The starting design was a 68-residue minibinder against LptC, the periplasmic protein of the LPS export ABC transporter, from an unclassified Flavobacteriales bacterium. The target sequence may cover only one domain.

Target: MKELSSEQVTRFFLFILIFSCNNESIIKDFSNDENYSIETTTNASITHTINGKLKAKIDVGKMERFNKNQIIYLSEGVKLNFYNNNTITSTLTSEKAEIDEEKNLLKALINVTLTDKVEKILNSSSLVWDRNSDDVYTKENVTIKTNDEVIYGSGFKSDSKFEKYHINDVKGNFSFNVED

Starting binder: PTIRLQYDPDDDVWRFIAEQGDDVLVVEFNARKGRARYLRPNGDDLVVEPLKARTPEEARALFEERLQ

Co-folded model of the target and the binder:
Amino acid sequence: MKELSSEQVTRFFLFILIFSCNNESIIKDFSNDENYSIETTTNASITHTINGKLKAKIDVGKMERFNKNQIIYLSEGVKLNFYNNNTITSTLTSEKAEIDEEKNLLKALINVTLTDKVEKILNSSSLVWDRNSDDVYTKENVTIKTNDEVIYGSGFKSDSKFEKYHINDVKGNFSFNVED
Amino acid sequence: PTIRLQYDPDDDVWRFIAEQGDDVLVVEFNARKGRARYLRPNGDDLVVEPLKARTPEEARALFEERLQ
């Protein structure tokens, strides 16, 4: 009976040490860099409008901004909805992203999907949204799936609606014969 | 260029196919989904573009305009 209580105290002590190490590392990094600071927000939402109209809404698990550059770092799940006339036209998801505010680029990274209104799904390791041109593109390998087709490529470019698109080095099963 | 017709009864898709030089150009009309698209090979690449057509006949007419 009494021996179980001493084992619980030992396990509790080890648990405290693990938490303390993580916190000390974070505090030390902040104190040693006067020109380098981090602003962290959890469960953040970023809204983009054009001429007062909703264009995109980004929901993320974590957002980090460093005061010495123009890059916003997004992590712990990224969901970007593209809008036209208050209606979602397509949805982008990824594990991480970066917003380059100087260049007006959003780079979605790791397990990226782009899905349009009719369940056309693009998969890639990365996608870039150019907020100026409204182009969505990558030089990485892509897979595009519909109900009827699977298409592969080594690059991709479309509008944010995923309506008009260009696939580099296209391969896949088409439902018609392109050769003779 | 001459337009060939293919019909896929499994998917209810009309395909209008033309050859222009070395390129094979296609307009599809999916009758089940009520949608049309233009498929244009460009070397090893593919360009896909939606077309506003409600019937196979409208899709063919838009294709003919593109082939000029």

All structures and binding changes described here are a computational model's predictions, and none was observed experimentally.

The binder's fifth strand lay along a target strand, with backbone hydrogen bonds from binder D44, L46 and V48 to target D169/V170, I167 and Y165, respectively. Binder R15, V24, V26 and L46 rested against the target loop from F174 to V178. Binder R37 formed a salt bridge with target E149, and binder E49 with target K164.

The first mutant combined E28R and K33P. Binder E28 had sat near the like charge of target E149, and K33 had grazed target N147. The predicted outcome was a steep decline in binding. No reliable pose emerged, so the cause was unclear. Arginine might have suited the acidic neighbor, but proline restricts the backbone and may have distorted the binder's loop.

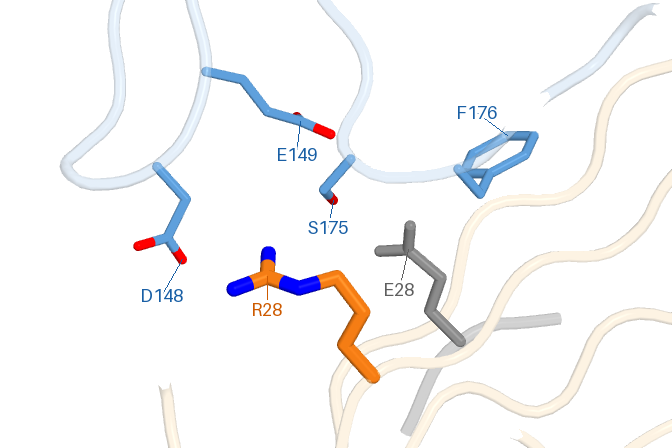
E28R laid onto the earlier pose near target D148, E149, S175 and F176, with the old side chain gray, the new one orange and target residues blue. Each close-up shows one of several predicted models, with close polar atoms joined by dashes; the text follows the consensus of the predictions, so the two can differ.

E19R changed a second-strand residue that had no lasting contact with the target. This mutant was predicted to be a stronger binder than the starting design, and it became the running best. R19 only brushed target V178, too little to explain the gain. Trading a negative charge for a positive one probably suited the nearby acidic end of the target, E179 and D180.

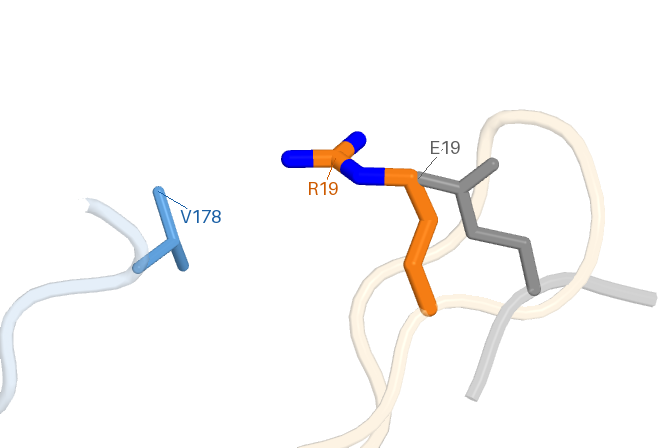
E19R with target V178.

D44G removed a loop side chain near the like charge of target D169, at a position whose backbone bonded to target V170. The model showed steady binding, and the swap was not kept. G44 made backbone hydrogen bonds to both D169 and V170, and binder R4 gained one to the backbone of target E179. The repulsion had apparently cost little.

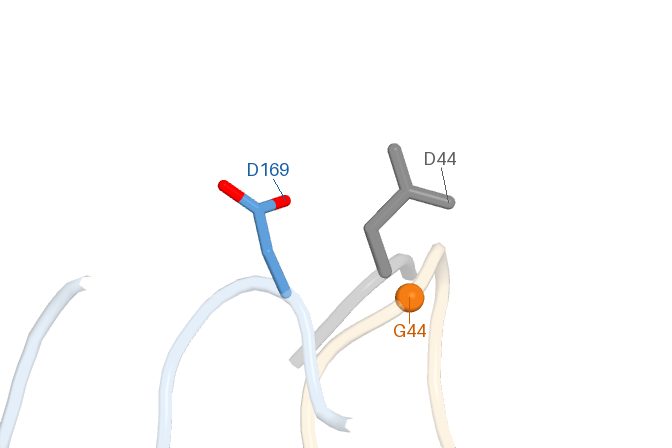
D44G with target D169.

R4M and R35N came together. Binder R4, on the first strand, had packed and formed a salt bridge with target D180, while R35, on the fourth, had leaned on target V118. The mutant was expected to bind worse. M4 just reached target V178 and N35 had no stable contact, although binder R19 picked up the bridge to D180. Losing positive charge against an acidic surface was a plausible cause.

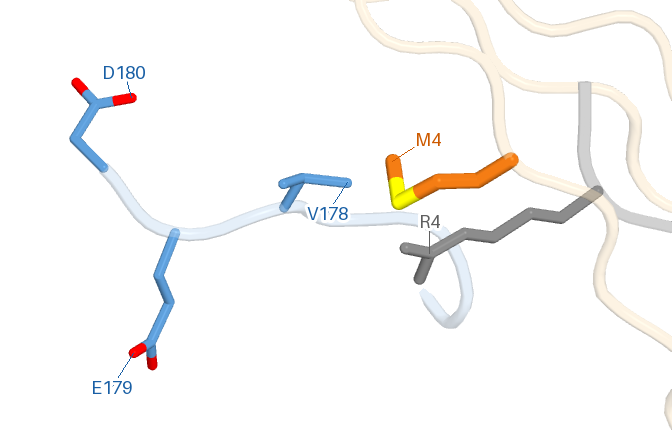
R4M with target V178, E179 and D180.

D45E and E49Q both altered the fifth strand. Binder D45 had hydrogen-bonded to target H166, N168 and the backbone of D169, and E49 had lain against target K164. When the pair was modeled, the complex was severely destabilized. It had no dependable pose. The longer glutamate may have overshot the partners of D45, though glutamine also removed a charge beside K164.

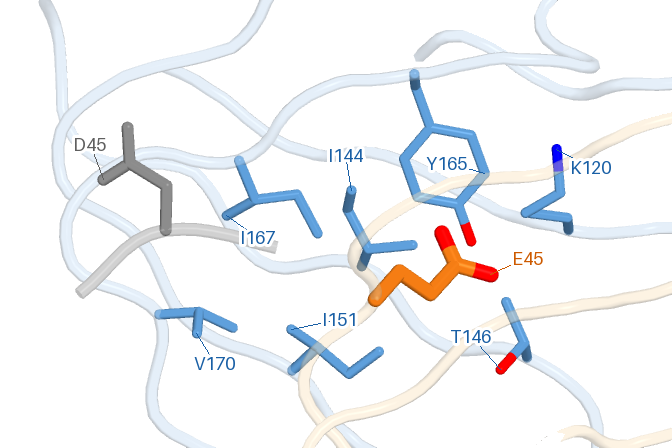
D45E laid onto the earlier pose, with target K120, I144, T146, I151, Y165, I167 and V170.

Another mutant carried R19Q, R37Y, N42S and D44E. Binder R19 had brushed target V178, R37 had bridged to E149, N42 had no regular partner, and D44 had bonded to the V170 backbone beside D169. The computed result was a large drop in binding. The model could not place the binder with confidence. Removing both arginines while retaining an acid near D169 probably worsened the charge match, but no swap could be singled out.

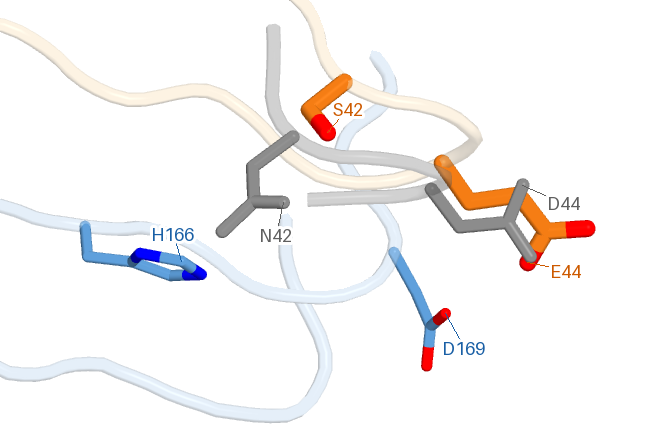
D44E and N42S with target H166 and D169.

R15K was paired with V47M. Binder R15, on the second strand, had hydrogen-bonded to target S175 and packed against S175 and F176, while V47 had rested on target H166. As a variant of the running best, this was predicted to be a far weaker binder. No trustworthy pose was found. Lysine keeps the charge but lacks arginine's flat, hydrogen-bonding head, and methionine lacks valine's strand-favoring branch, so either could have contributed.

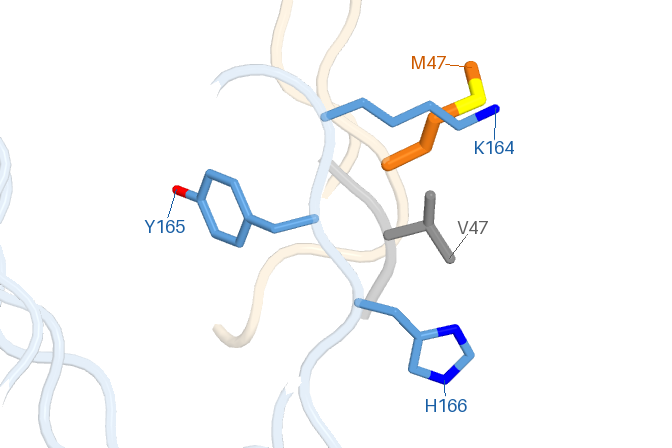
V47M laid onto the earlier pose, with target K164, Y165 and H166.

V47L and E49P replaced the binder residues lying against target H166 and K164. With them introduced, the model gave much looser binding. The binder's position was again uncertain. Proline has no backbone NH and fits poorly in most strands, so it may have bent the pairing edge, though leucine's share was unknown.

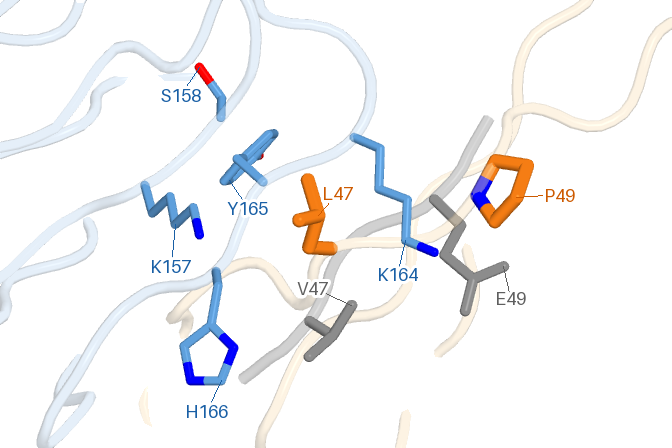
V47L and E49P laid onto the earlier pose, with target K157, S158, K164, Y165 and H166.

L46V and V48D changed residues whose backbones paired with target I167 and Y165. The L46 side chain had packed against target V170 and F174, and V48 against Y165. This mutant was expected to bind far worse. It yielded no convincing pose. Shortening one hydrophobic side chain and charging the other likely undermined the packing beside the paired strands.

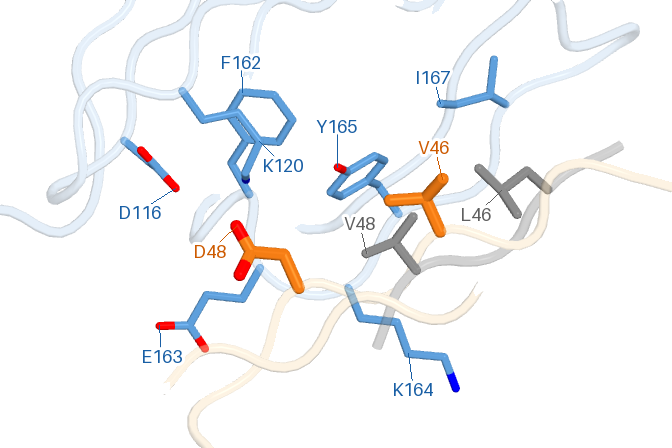
L46V and V48D laid onto the earlier pose, with target D116, K120, F162, E163, K164, Y165 and I167.

Q6E, K33F, Y38F and Q68A were tested together. Only binder Q6, on the first strand, had held a steady contact, a hydrogen bond to the backbone of target N177. The modeled complex was destabilized. The binder took a different pose, with E6 against target H166 and the other new residues making no lasting contact. Glutamate cannot donate a hydrogen bond as glutamine does, which may have mattered, as might the added negative charge.

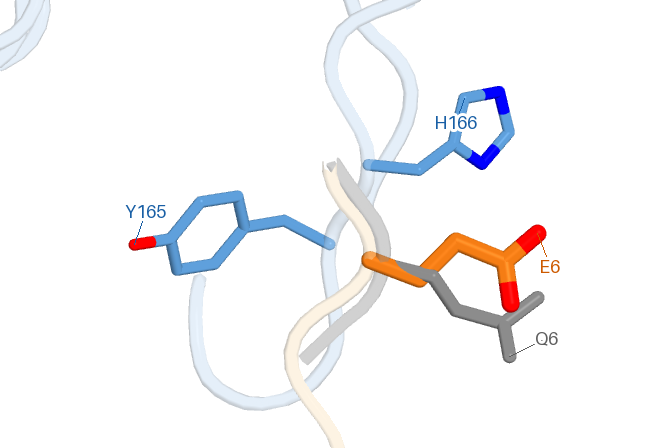
Q6E with target Y165 and H166, the old binder laid onto the new pose.

P41F and V47I changed a fourth-strand proline with no stable target contact and the valine resting on target H166. The predicted outcome was a large improvement, and this mutant became the running best. F41 packed against target F174, F176 and V178, while I47 stayed on H166. Binder R19 and K33 gained salt bridges to target D180 and E119, respectively, and R35 stopped packing on V118. The ring's cover of a hydrophobic patch was the likeliest explanation, although neither swap was tested alone.

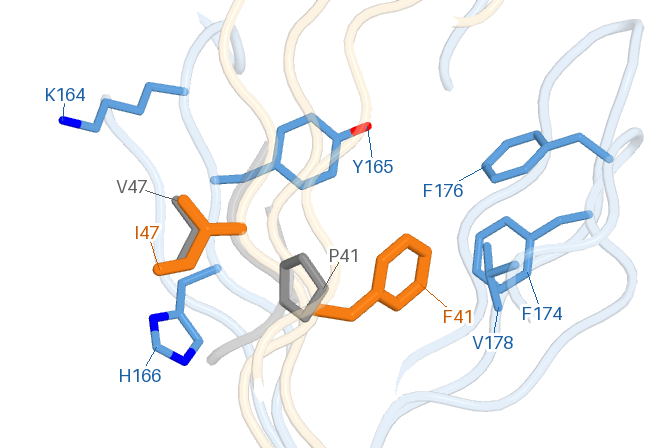
P41F and V47I with target K164, Y165, H166, F174, F176 and V178.

D44G returned, now with T55S. Binder D44 had bonded to the backbone of target D169 and V170, while T55 lay in a loop without a target partner. The mutant was predicted to be about as effective as the running best and was not kept. G44 preserved the backbone bonds, which need no side chain, and S55 made no steady contact.

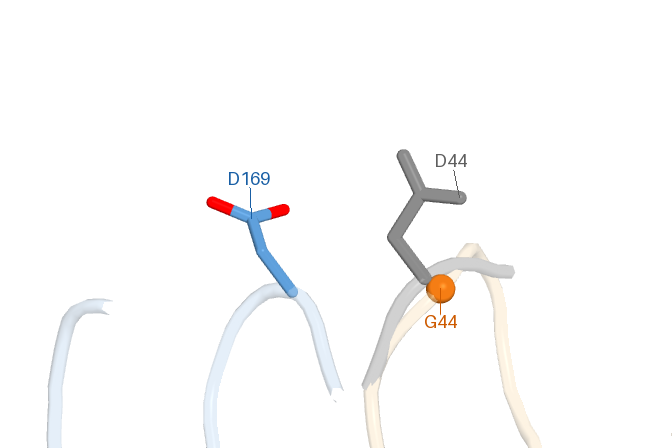
D44G with target D169.

D45T came with V48F. Binder D45 had hydrogen-bonded to target H166, N168 and D169, and V48 had paired with and packed on target Y165. The model showed much looser binding. T45 merely grazed target I167, N168 and V170, and the bridge from binder R19 to target D180 disappeared. F48 kept its backbone bond and packed on target I151, Y165 and I167. Losing the aspartate's hydrogen bonds probably outweighed that packing, though the ring could also have crowded the site.

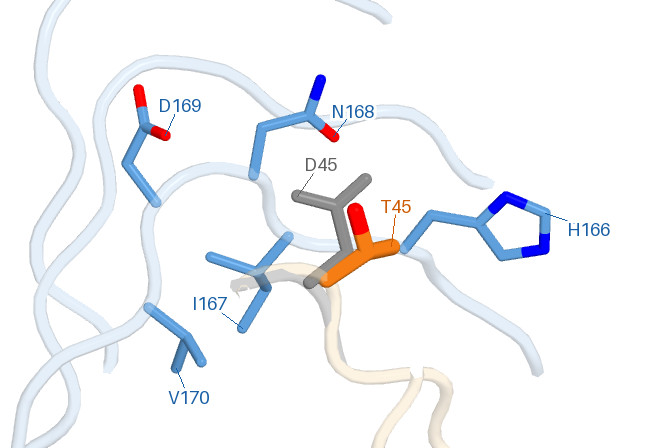
D45T with target H166, I167, N168, D169 and V170.

L39F enlarged a fourth-strand residue that had only skimmed target F176. The mutant was expected to bind about equally, and the running best stood. F39 packed on F176, binder R35 and R37 bridged to target D148, and R19 bonded to the backbone of target V178. These added contacts did not explain the flat result.

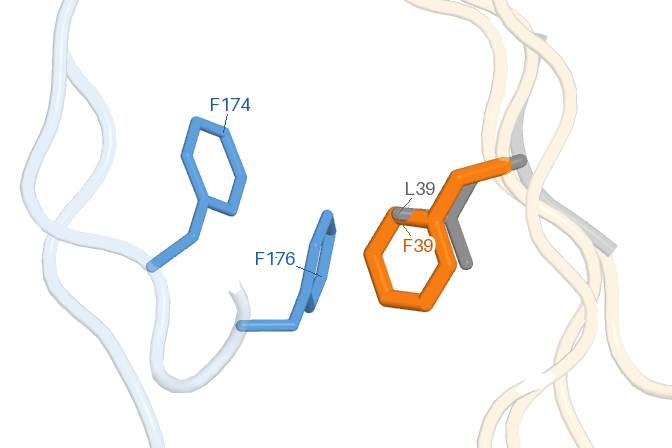
L39F with target F174 and F176.

D44I and I47Q changed the binder residues beside target D169 and H166. In the model, the complex was destabilized. I44 kept the backbone bonds and packed on D169, and Q47 still lay on H166, but binder R19 and K33 lost their salt bridges. Bulky isoleucine may have suited the loop poorly, or polar glutamine may have supported the strand less well.

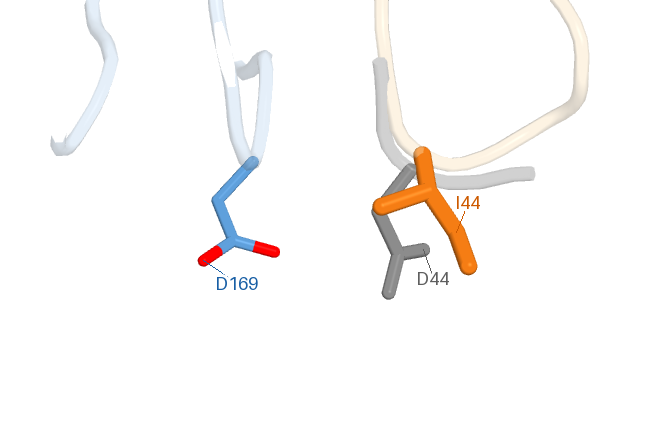
D44I with target D169.

Q6M, R35Y, I47M and V48N formed one mutant. Binder Q6 had bonded to the target N177 backbone, R35 had grazed V118 and E119, I47 had rested on H166, and V48 had paired with Y165. The computed outcome was a decline. M6 and Y35 made only glancing contacts, M47 packed on target K164 and H166, and N48 added a hydrogen bond to Y165. Binder D45 lost its hold on target H166, and K33 its bridge to E119. Those losses may have outweighed the new contacts.

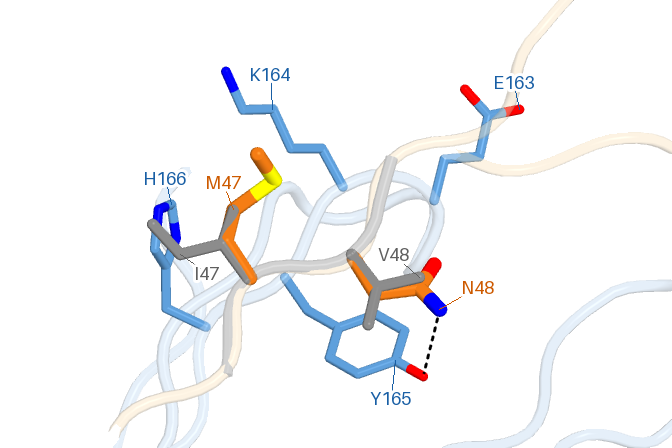
V48N and I47M with target E163, K164, Y165 and H166.

F41Y and I47V added a hydroxyl to the ring covering target F174, F176 and V178, and shortened the residue on target H166. This mutant was predicted to be a weaker binder. Y41 packed on V170, F174 and V178 but no longer on F176, while V47 stayed on H166. Binder L46 lost target F174, and Q6 its bond to N177. The hydroxyl may have shifted the ring, though the smaller valine could also have contributed.

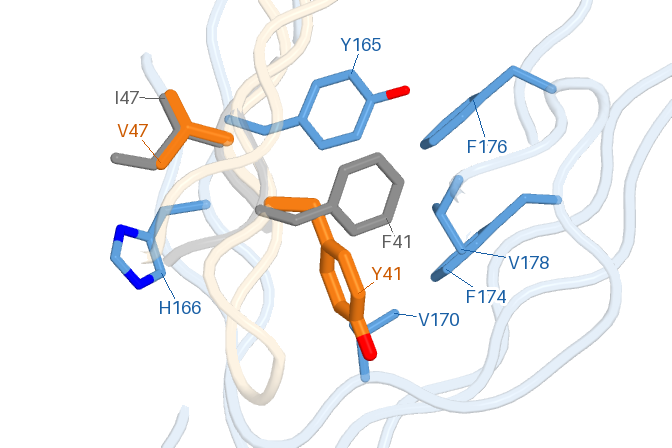
F41Y and I47V with target Y165, H166, V170, F174, F176 and V178.

D23R, L39F, R40L and D44G were combined. Binder D23 and R40, on the third and fourth strands, had no steady contacts, L39 had skimmed target F176, and D44 had bonded to the backbone of target D169 and V170. The model gave tighter binding, making this the running best. F39 packed on target F174 and F176, G44 kept the backbone bonds, and R23 and L40 stayed clear of the target. Binder R35 and R37 bridged to target D148 and L46 reached I151, while the Q6–N177, R19–D180 and K33–E119 binder–target links were lost. L39F and D44G had each been neutral before, so the gain may have come from their combination or indirectly from the other swaps, including the removal of acidic D23.

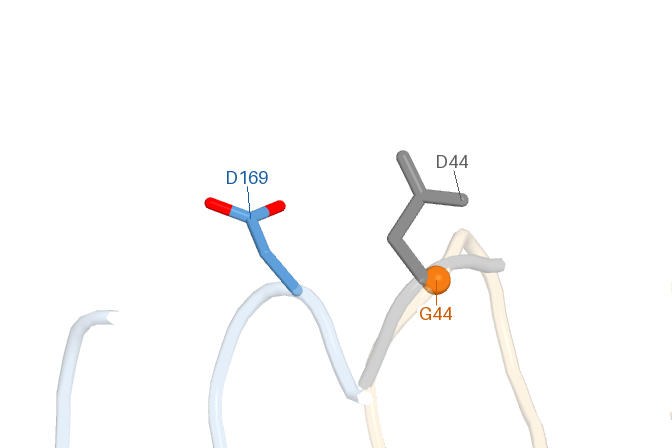
D44G with target D169.

That mutant was the best overall, carrying E19R, D23R, L39F, R40L, P41F, D44G and V47I. Its modeled interface was confident, and its predicted binding was far better than the starting design's.

Final binder: PTIRLQYDPDDDVWRFIARQGDRVLVVEFNARKGRARYFLFNGGDLIVEPLKARTPEEARALFEERLQ

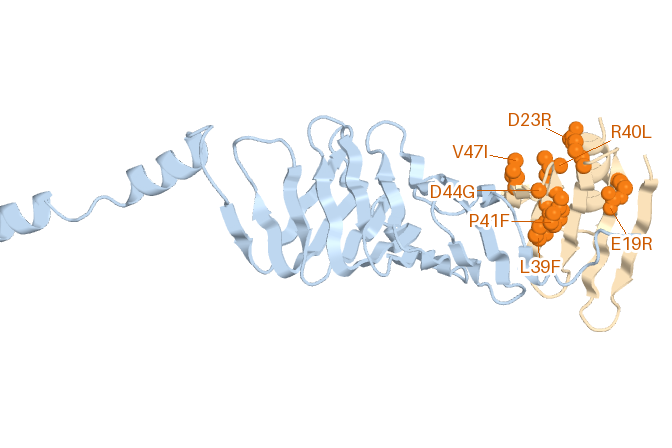
The whole final complex, with the target pale blue, the binder pale orange and side chains that differ from the start as orange spheres.

The predictions favored a binder that paired its strand edge with target Y165 to V170 and covered target F174, F176 and V178 with hydrophobic side chains. Along the edge, the preferred binder residues were aspartate at 45 for hydrogen bonds to target H166 and N168, leucine at 46, branched hydrophobic residues at 47 and 48, and glutamate at 49 beside target K164. Over the patch, they were phenylalanine at 41, optionally another at 39, and arginine at 15 against target S175 and F176. Position 44 worked through its backbone and accepted aspartate or glycine. Positive charge at binder 4, 19, 33, 35 and 37 suited the acidic surroundings of target E119, D148, E149 and D180.

The predictions disfavored mutants that replaced D45, put proline at 33 or 49, placed polar residues at 47 or 48, added a hydroxyl to F41, or removed arginines facing the target. Each of those warnings came from swaps made in combination, so none was established for a single position.